# Reading the interface of a minibinder and an ArsR family regulator

The target, an ArsR family transcriptional regulator from Actinomycetes, presents a surface where a helix runs into a proline-rich loop, with aromatic, aliphatic and charged side chains from other helices close by. An 88-residue helical minibinder covers this surface, mainly with its first and third helices.

Target sequence: MTPRRRSVLEVLRAAGAPLGVNEVAERVGVHANTARFHLDSLVARGAVERTPEASSGRGRPRAVYAPRRGMDRGGRREYRLLARMLLSRLASTGADAEAEAVEAGRAWGRHLVDPAPPFHTVTGREAVDRLVGLLADLGFDPVDPVNPVDPVNDVPDDVPDVIRLRHCPFLELAEEYRKIVCPLHLGLMKGALAELDAPVAADRLEPFAEPDVCHAHFVHARAA

Starting binder sequence: GRAWRRWRKLLAPKRAFRALFKVAMDHPDDGDALEAAAVELIERARASGEATPKDIQMLKFGLSLGRAFGVSDEALRQLEAVIRAYES

Folding the sequences together gives this model.
């Protein structure tokens, strides 16, 4: 939440009664248009309730705003602890946890890429490019070693056997719950490639194959 | 044709889901960004007008993300209503 938006919410909480846009603007010290912008955002977020003023007389009733009751929606969140509590429970469910993590990742991963257009067969190169983009967006800092910078050795439609991942956004959890978190990540890659109907598949994820670098391994799985 | 029309209808809600997923990954403590992404998903899902079982699964994952990362109760109720409408 921006500092100005927090100020608007604080003014409403302090007022003890619903306020109009001009009253909010005056108390915060901003132009009415700025106050309206933040009030509309807070209403859309569900932090503030907009209602017409009941006894405004005939004509156009003005809108008034009041805070919704409940927990502070702009407050601090502690999701790393929640993730650990859930991971510890999943890890205790026995031998199927790794396979369940792969399947969970697959289910989510199919939704993380555009589907192939109708009547278009995605090439292996196209699929890897999409996956590299997804991995970059997710913060894995992927390195695709296939680079056509040498025209003599340039091979059209090259697909790497391995992509290097120089960062892990789950690092501490992946280290602690490796048999769940890394399989989940592998699942994400499998699901994305499957959604593309790609002629390549993610085979395995090799944590720390180099110092501080993980390797994603691919195989050609869609030949005929 | 029909296949191209269906494909286009899938893009907007799917891209909105990916935006929510990315915000949860990059900015898990940014309640404003999470809220805005959830609202966009709701709007795009409504505008689509139809949903396959795969689309409904995606919306349920969006609901799960919204709950996990503290999206407002109002947005969560709206997303639940969209899911129920498509399941009926």

All structures and binding effects here are computed rather than measured, and each outcome reflects how favorable the interface looks in a prediction. Each variant makes one edit to the current lead, the best binder so far, and is compared with it.

## The rim and the target's loop

Binder Phe69, in helix 3, rests against target Tyr79. Is Phe69 to Trp a predicted gain, loss or wash?

Result: A wash. Trp69 meets the same tyrosine, so the larger ring seems to add nothing useful. The starting design remains the current lead.

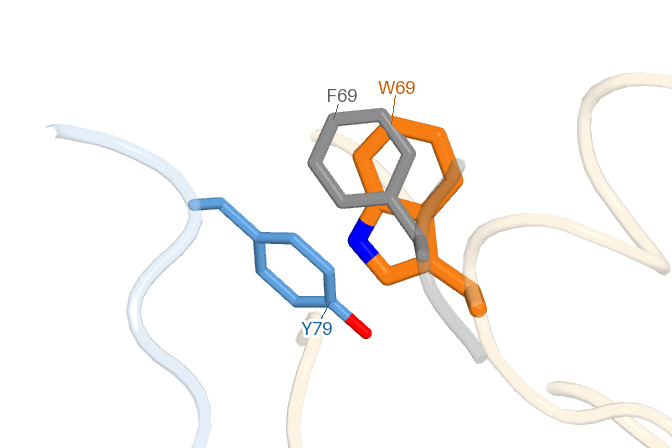
Binder Phe69 to Trp beside target Tyr79, with the old side chain in gray, the new one in orange and the target in blue. The close-ups each come from a single predicted structure, whose polar contacts are dashed; some don't hold up in repeat predictions, and the text doesn't count them.

Binder Trp7, in helix 1, lies against target Ala116, Pro117 and Pro118 and hydrogen-bonds to the backbone of Pro115 and Ala116. Is the binder predicted to bind better with Trp7 to Met?

Result: No, far worse. The variant cannot be placed on the target with confidence. Methionine lacks both the broad ring and the NH donor of tryptophan, which probably anchor the binder on this loop.

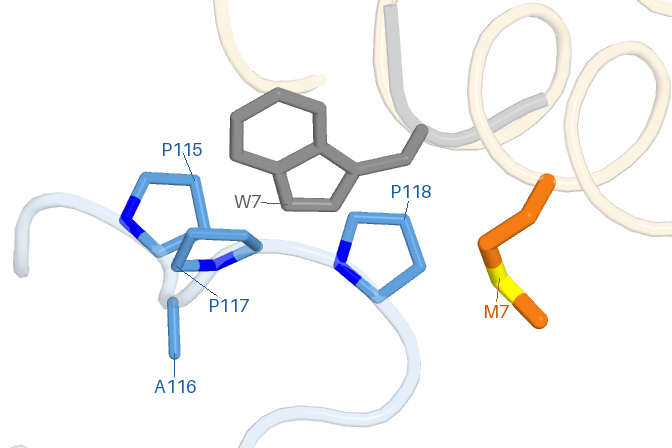
Binder Trp7 to Met with target Pro115, Ala116, Pro117 and Pro118.

Binder Arg18, in helix 1, touches target His111, Leu112 and Val113, hydrogen-bonds to the Leu112 backbone and forms a salt bridge with Asp114. Would Arg18 to Gln make predicted binding weaker or stronger?

Result: Stronger, most likely, and the edit is carried forward. Gln18 still touches target Leu112 and hydrogen-bonds to Asp114 and the His111 backbone. The shorter amide may fit the end of the target's helix well enough to outweigh the lost salt bridge.

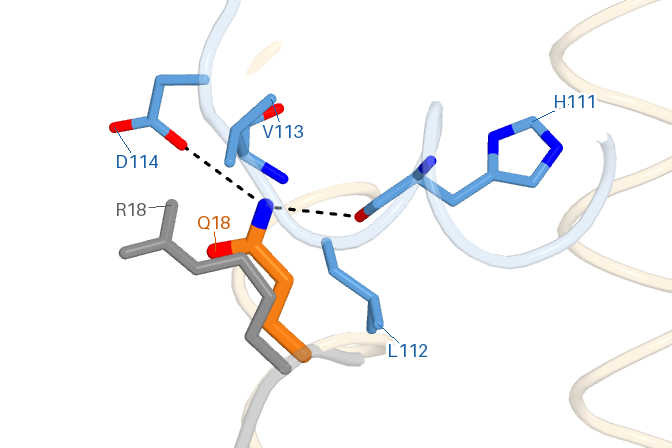
Binder Arg18 to Gln with target His111, Leu112, Val113 and Asp114.

## Around the edges of the contact surface

Binder Ser64, in helix 3, has no lasting contact with the target. Does Ser64 to Asp bring stronger predicted binding than the current lead's?

Result: No, modelled binding weakens. Asp64 makes no lasting contact either, but helix 1 contacts shift, and binder Trp7 loses its hydrogen bond to target Pro115. Aspartate is a poor helix former and may disturb the binder, though the contacts show no direct cause.

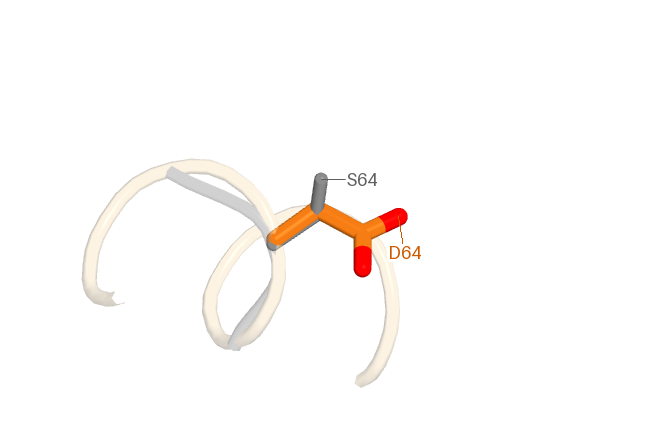
Binder Ser64 to Asp, with the old binder laid onto the new pose and no target residue near enough to draw.

Binder Trp4, near the start of helix 1, sits against target Pro117 and Pro118. What is the prediction for Trp4 to Met: gain, loss or wash?

Result: A loss. Met4 only grazes the prolines, and binder Trp7 loses its hydrogen bonds to the target's backbone. Aromatic rings stack well on proline, so Trp4 may steady this whole end of the helix.

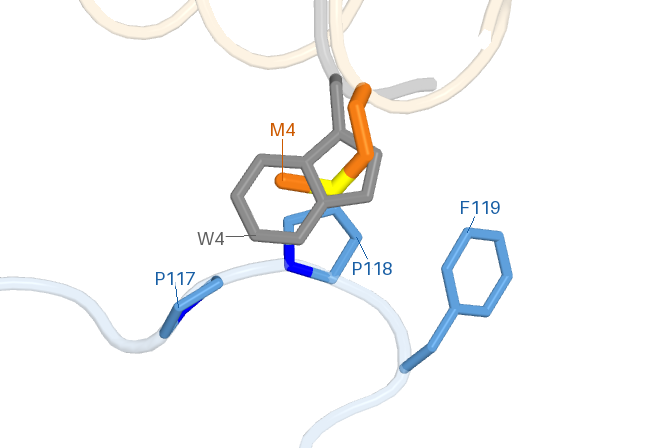
Binder Trp4 to Met with target Pro117, Pro118 and Phe119.

Binder Lys22, in helix 1, hydrogen-bonds to the backbone of target Asp137 in the starting design but has no persistent partner in the current lead. Is the binder expected to bind better with Lys22 to Ile?

Result: No, far worse, and no reliable bound arrangement emerges. The current lead's contacts do not explain so large a drop, although a flexible positive side chain near target Asp137 may matter.

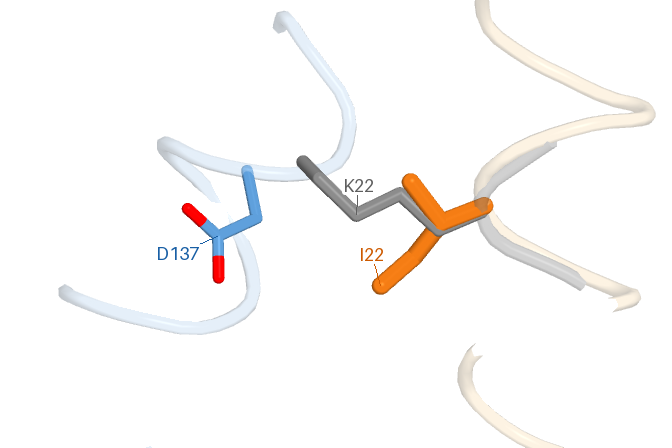
Binder Lys22 to Ile near target Asp137, with the variant laid onto the earlier design's pose.

Binder Ser48, in helix 2, does not consistently touch the target. Would the Ser48 to Leu variant be expected to bind more weakly than the current lead, or more strongly?

Result: More strongly, by the prediction, and it becomes the current lead. Leu48 also stays off the target, while binder Lys22 gains a salt bridge with target Asp137. Leucine favors helices more than serine does, so it may help indirectly by steadying the fold.

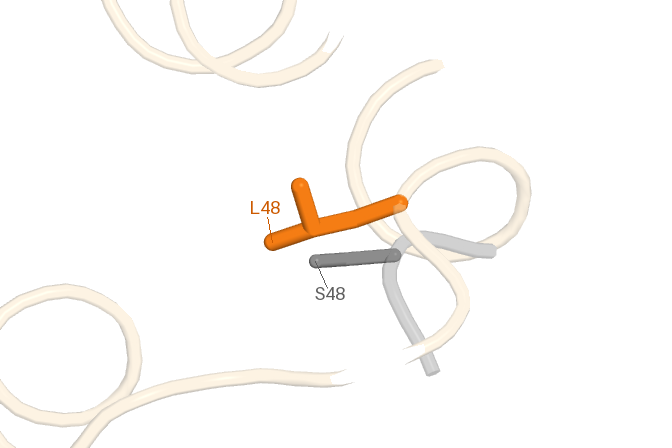
Binder Ser48 to Leu, with no target residue near enough to draw.

## The patch around target Trp108

Binder Phe61, in helix 3, nestles against target Ala107, Trp108 and His111. Does Phe61 to Trp strengthen predicted binding?

Result: No, computed binding weakens greatly. Trp61 touches the same residues, but binder Met25 loses target Leu138, and binder Lys54 comes close to the like charge of target Arg110. The bigger ring probably strains a snug fit.

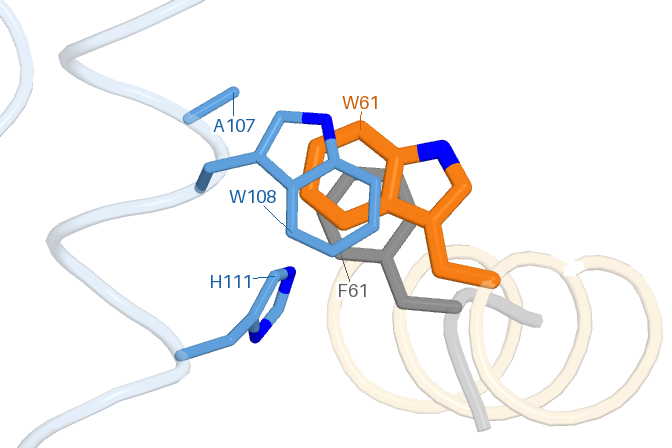
Binder Phe61 to Trp with target Ala107, Trp108 and His111.

Binder Leu65, one helical turn along, also leans on target Trp108. Does Leu65 to Tyr come out as a computed gain, loss or wash?

Result: A loss. Tyr65 still touches target Trp108, so the contacts leave the result unexplained. A rigid ring with a polar hydroxyl may suit this hydrophobic patch less well than leucine.

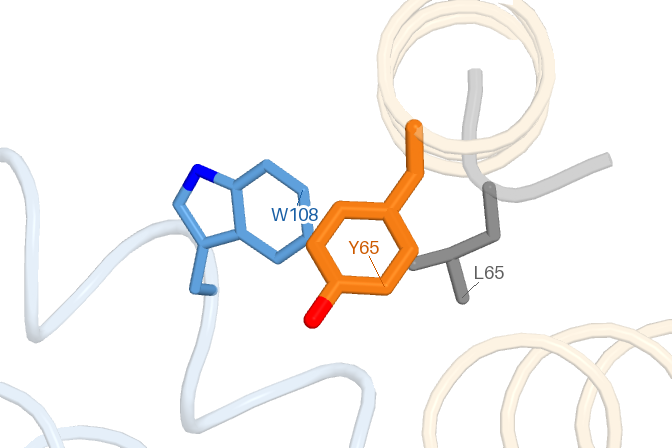
Binder Leu65 to Tyr beside target Trp108.

## The proline-rich loop

In the current lead, binder Trp4 covers target Pro117, Pro118 and Phe119. Is predicted binding better with Trp4 to Arg?

Result: No, far worse. Arg4 finds no steady partner, binder Ala3 loses its hold on the loop, and binder Trp7 loses its hydrogen bond to target Pro115. Together with the methionine variant, this suggests that a long flexible side chain cannot replace an aromatic face here.

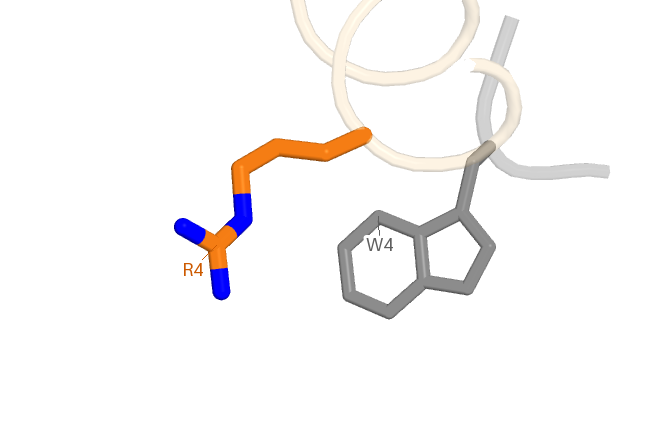
Binder Trp4 to Arg, with the old binder laid onto the new pose and no target residue near enough to draw.

Binder Trp7 still lies along target Ala116 to Pro118 and hydrogen-bonds to the loop's backbone. Would Trp7 to His make modelled binding weaker or stronger?

Result: Much weaker, most likely, with no trustworthy placement on the target. Histidine is aromatic and can donate a hydrogen bond, yet it fares badly, as methionine does. The loop appears to need the size and reach of tryptophan.

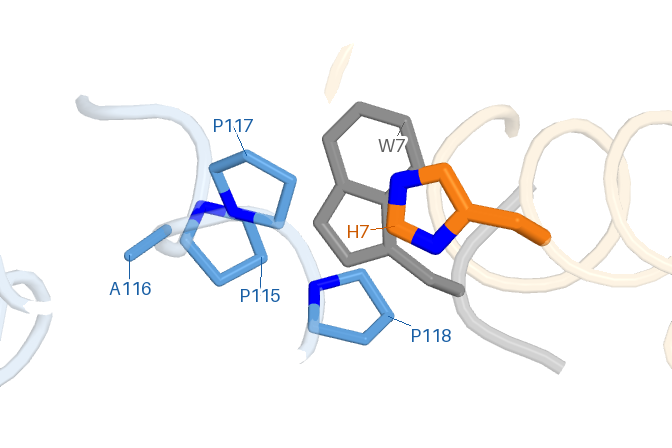
Binder Trp7 to His with target Pro115 to Pro118, the variant laid onto the earlier design's pose.

## The charged flanks and the middle of helix 1

Binder Lys54, in helix 3, touches target Arg110 and His111 and forms a salt bridge with Glu195. Does Lys54 to His bring stronger predicted binding?

Result: No, it roughly matches the current lead and is not kept. His54 still touches target Arg110 and His111, and a new hydrogen bond to Arg110 may offset the lost salt bridge.

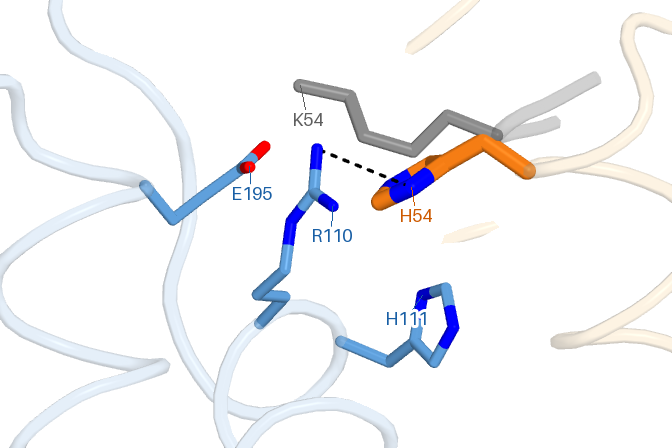
Binder Lys54 to His with target Arg110, His111 and Glu195.

Binder Pro13 sits within helix 1 and has no regular target contact. Is Pro13 to Ala a predicted gain, loss or wash?

Result: A gain, and the edit joins the current lead. Ala13 has no regular contact either, but binder Trp7 and Leu10 now press against target Pro115, and the backbone of binder Ala68 hydrogen-bonds to target Tyr79. Proline interrupts a helix's hydrogen bonding, so replacing it probably lets the binder seat more closely.

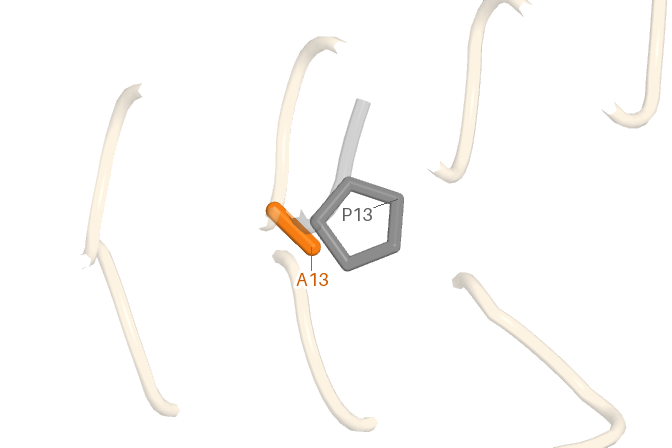
Binder Pro13 to Ala, with no target residue near enough to draw.

Binder Leu10, in helix 1, now touches target Pro115. Is the binder expected to bind better with Leu10 to Phe?

Result: No, worse. Phe10 keeps no stable contact, and the bond from binder Ala68 to target Tyr79 disappears. The stiff ring may be unable to settle where leucine does, even with a proline nearby.

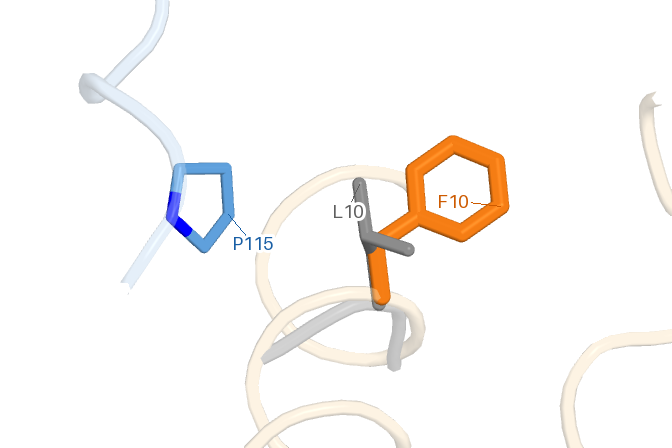
Binder Leu10 to Phe beside target Pro115.

Binder Asp73, in helix 4, pairs with target Arg73 in the starting design but now only brushes target Arg68. Would Asp73 to Lys make predicted binding weaker or stronger?

Result: Probably neither, and the current lead stands. Lys73 has no consistent partner, which suggests that this position is now too peripheral for its charge to matter.

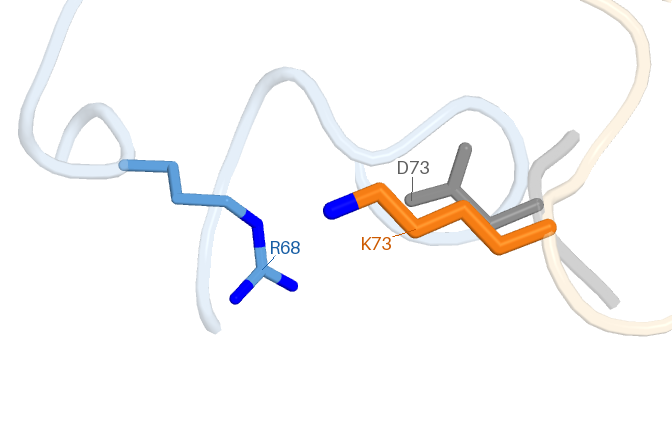
Binder Asp73 to Lys near target Arg68.

Binder Lys14, in helix 1, hydrogen-bonds to the backbone of target Arg110 and Val113, touches His111 and Pro115, and forms a salt bridge with Glu195. Does Lys14 to Arg strengthen predicted binding?

Result: No, computed binding is about equal, and the edit is not kept. Arg14 reproduces all of these contacts, so either long, positive side chain seems to serve.

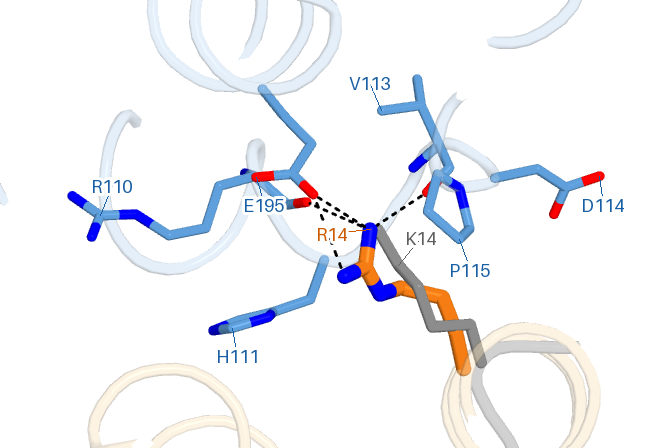
Binder Lys14 to Arg with target Arg110, His111, Val113, Asp114, Pro115 and Glu195.

Binder Lys14 therefore still links the target's backbone and Glu195. What is the prediction for Lys14 to Glu: gain, loss or wash?

Result: A large loss, and the bound position becomes uncertain. Unlike lysine and arginine, glutamate cannot donate hydrogen bonds to backbone carbonyls, and it probably repels target Glu195.

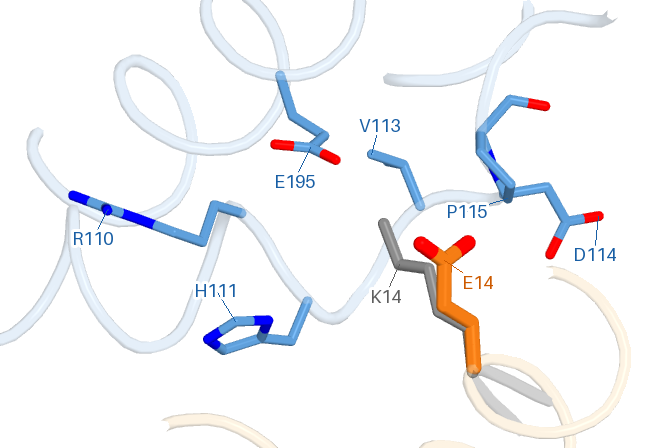
Binder Lys14 to Glu with target Arg110, His111, Val113 to Pro115 and Glu195, the variant laid onto the earlier design's pose.

## The whole interface

The best design overall carries Pro13 to Ala, Arg18 to Gln and Ser48 to Leu. It is predicted to bind far better than the starting design, and its interface is modelled with confidence.

Final binder sequence: GRAWRRWRKLLAAKRAFQALFKVAMDHPDDGDALEAAAVELIERARALGEATPKDIQMLKFGLSLGRAFGVSDEALRQLEAVIRAYES

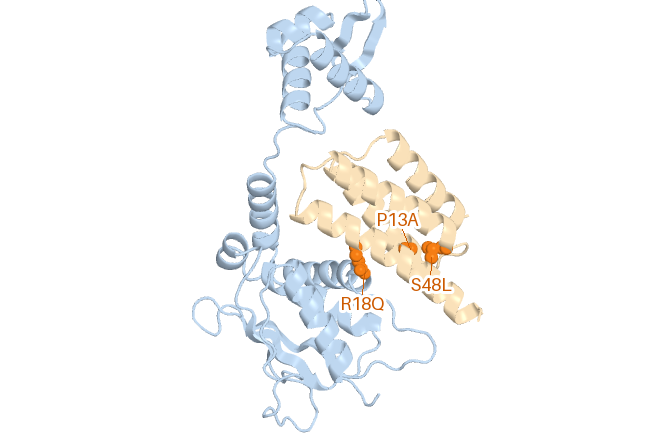
The final complex, with the target in pale blue, the binder in pale orange and the side chains that differ from the start as orange spheres.

## What this target wants from a binder

Along the target's proline-rich loop, the predictions favor tryptophan at binder positions 4 and 7, and leucine over phenylalanine at 10. Where the target's helix ends, they favor a long, positive hydrogen-bond donor at binder position 14 and glutamine over arginine at 18.

The patch around target Trp108, His111 and Leu138 is covered by binder Phe17, Phe21, Met25, Met58, Phe61 and Leu65. Of these, only Phe61 and Leu65 are varied, and both are favored over the bulkier replacements tried. Away from direct contact, the predictions favor helix-friendly alanine at binder position 13 and leucine at 48, while positions 54, 69 and 73 tolerate the edits tried.

The predictions argue against giving up either tryptophan on the loop, placing a negative charge at binder position 14 or 64, exchanging binder Lys22 for isoleucine, or crowding target Trp108 with larger side chains.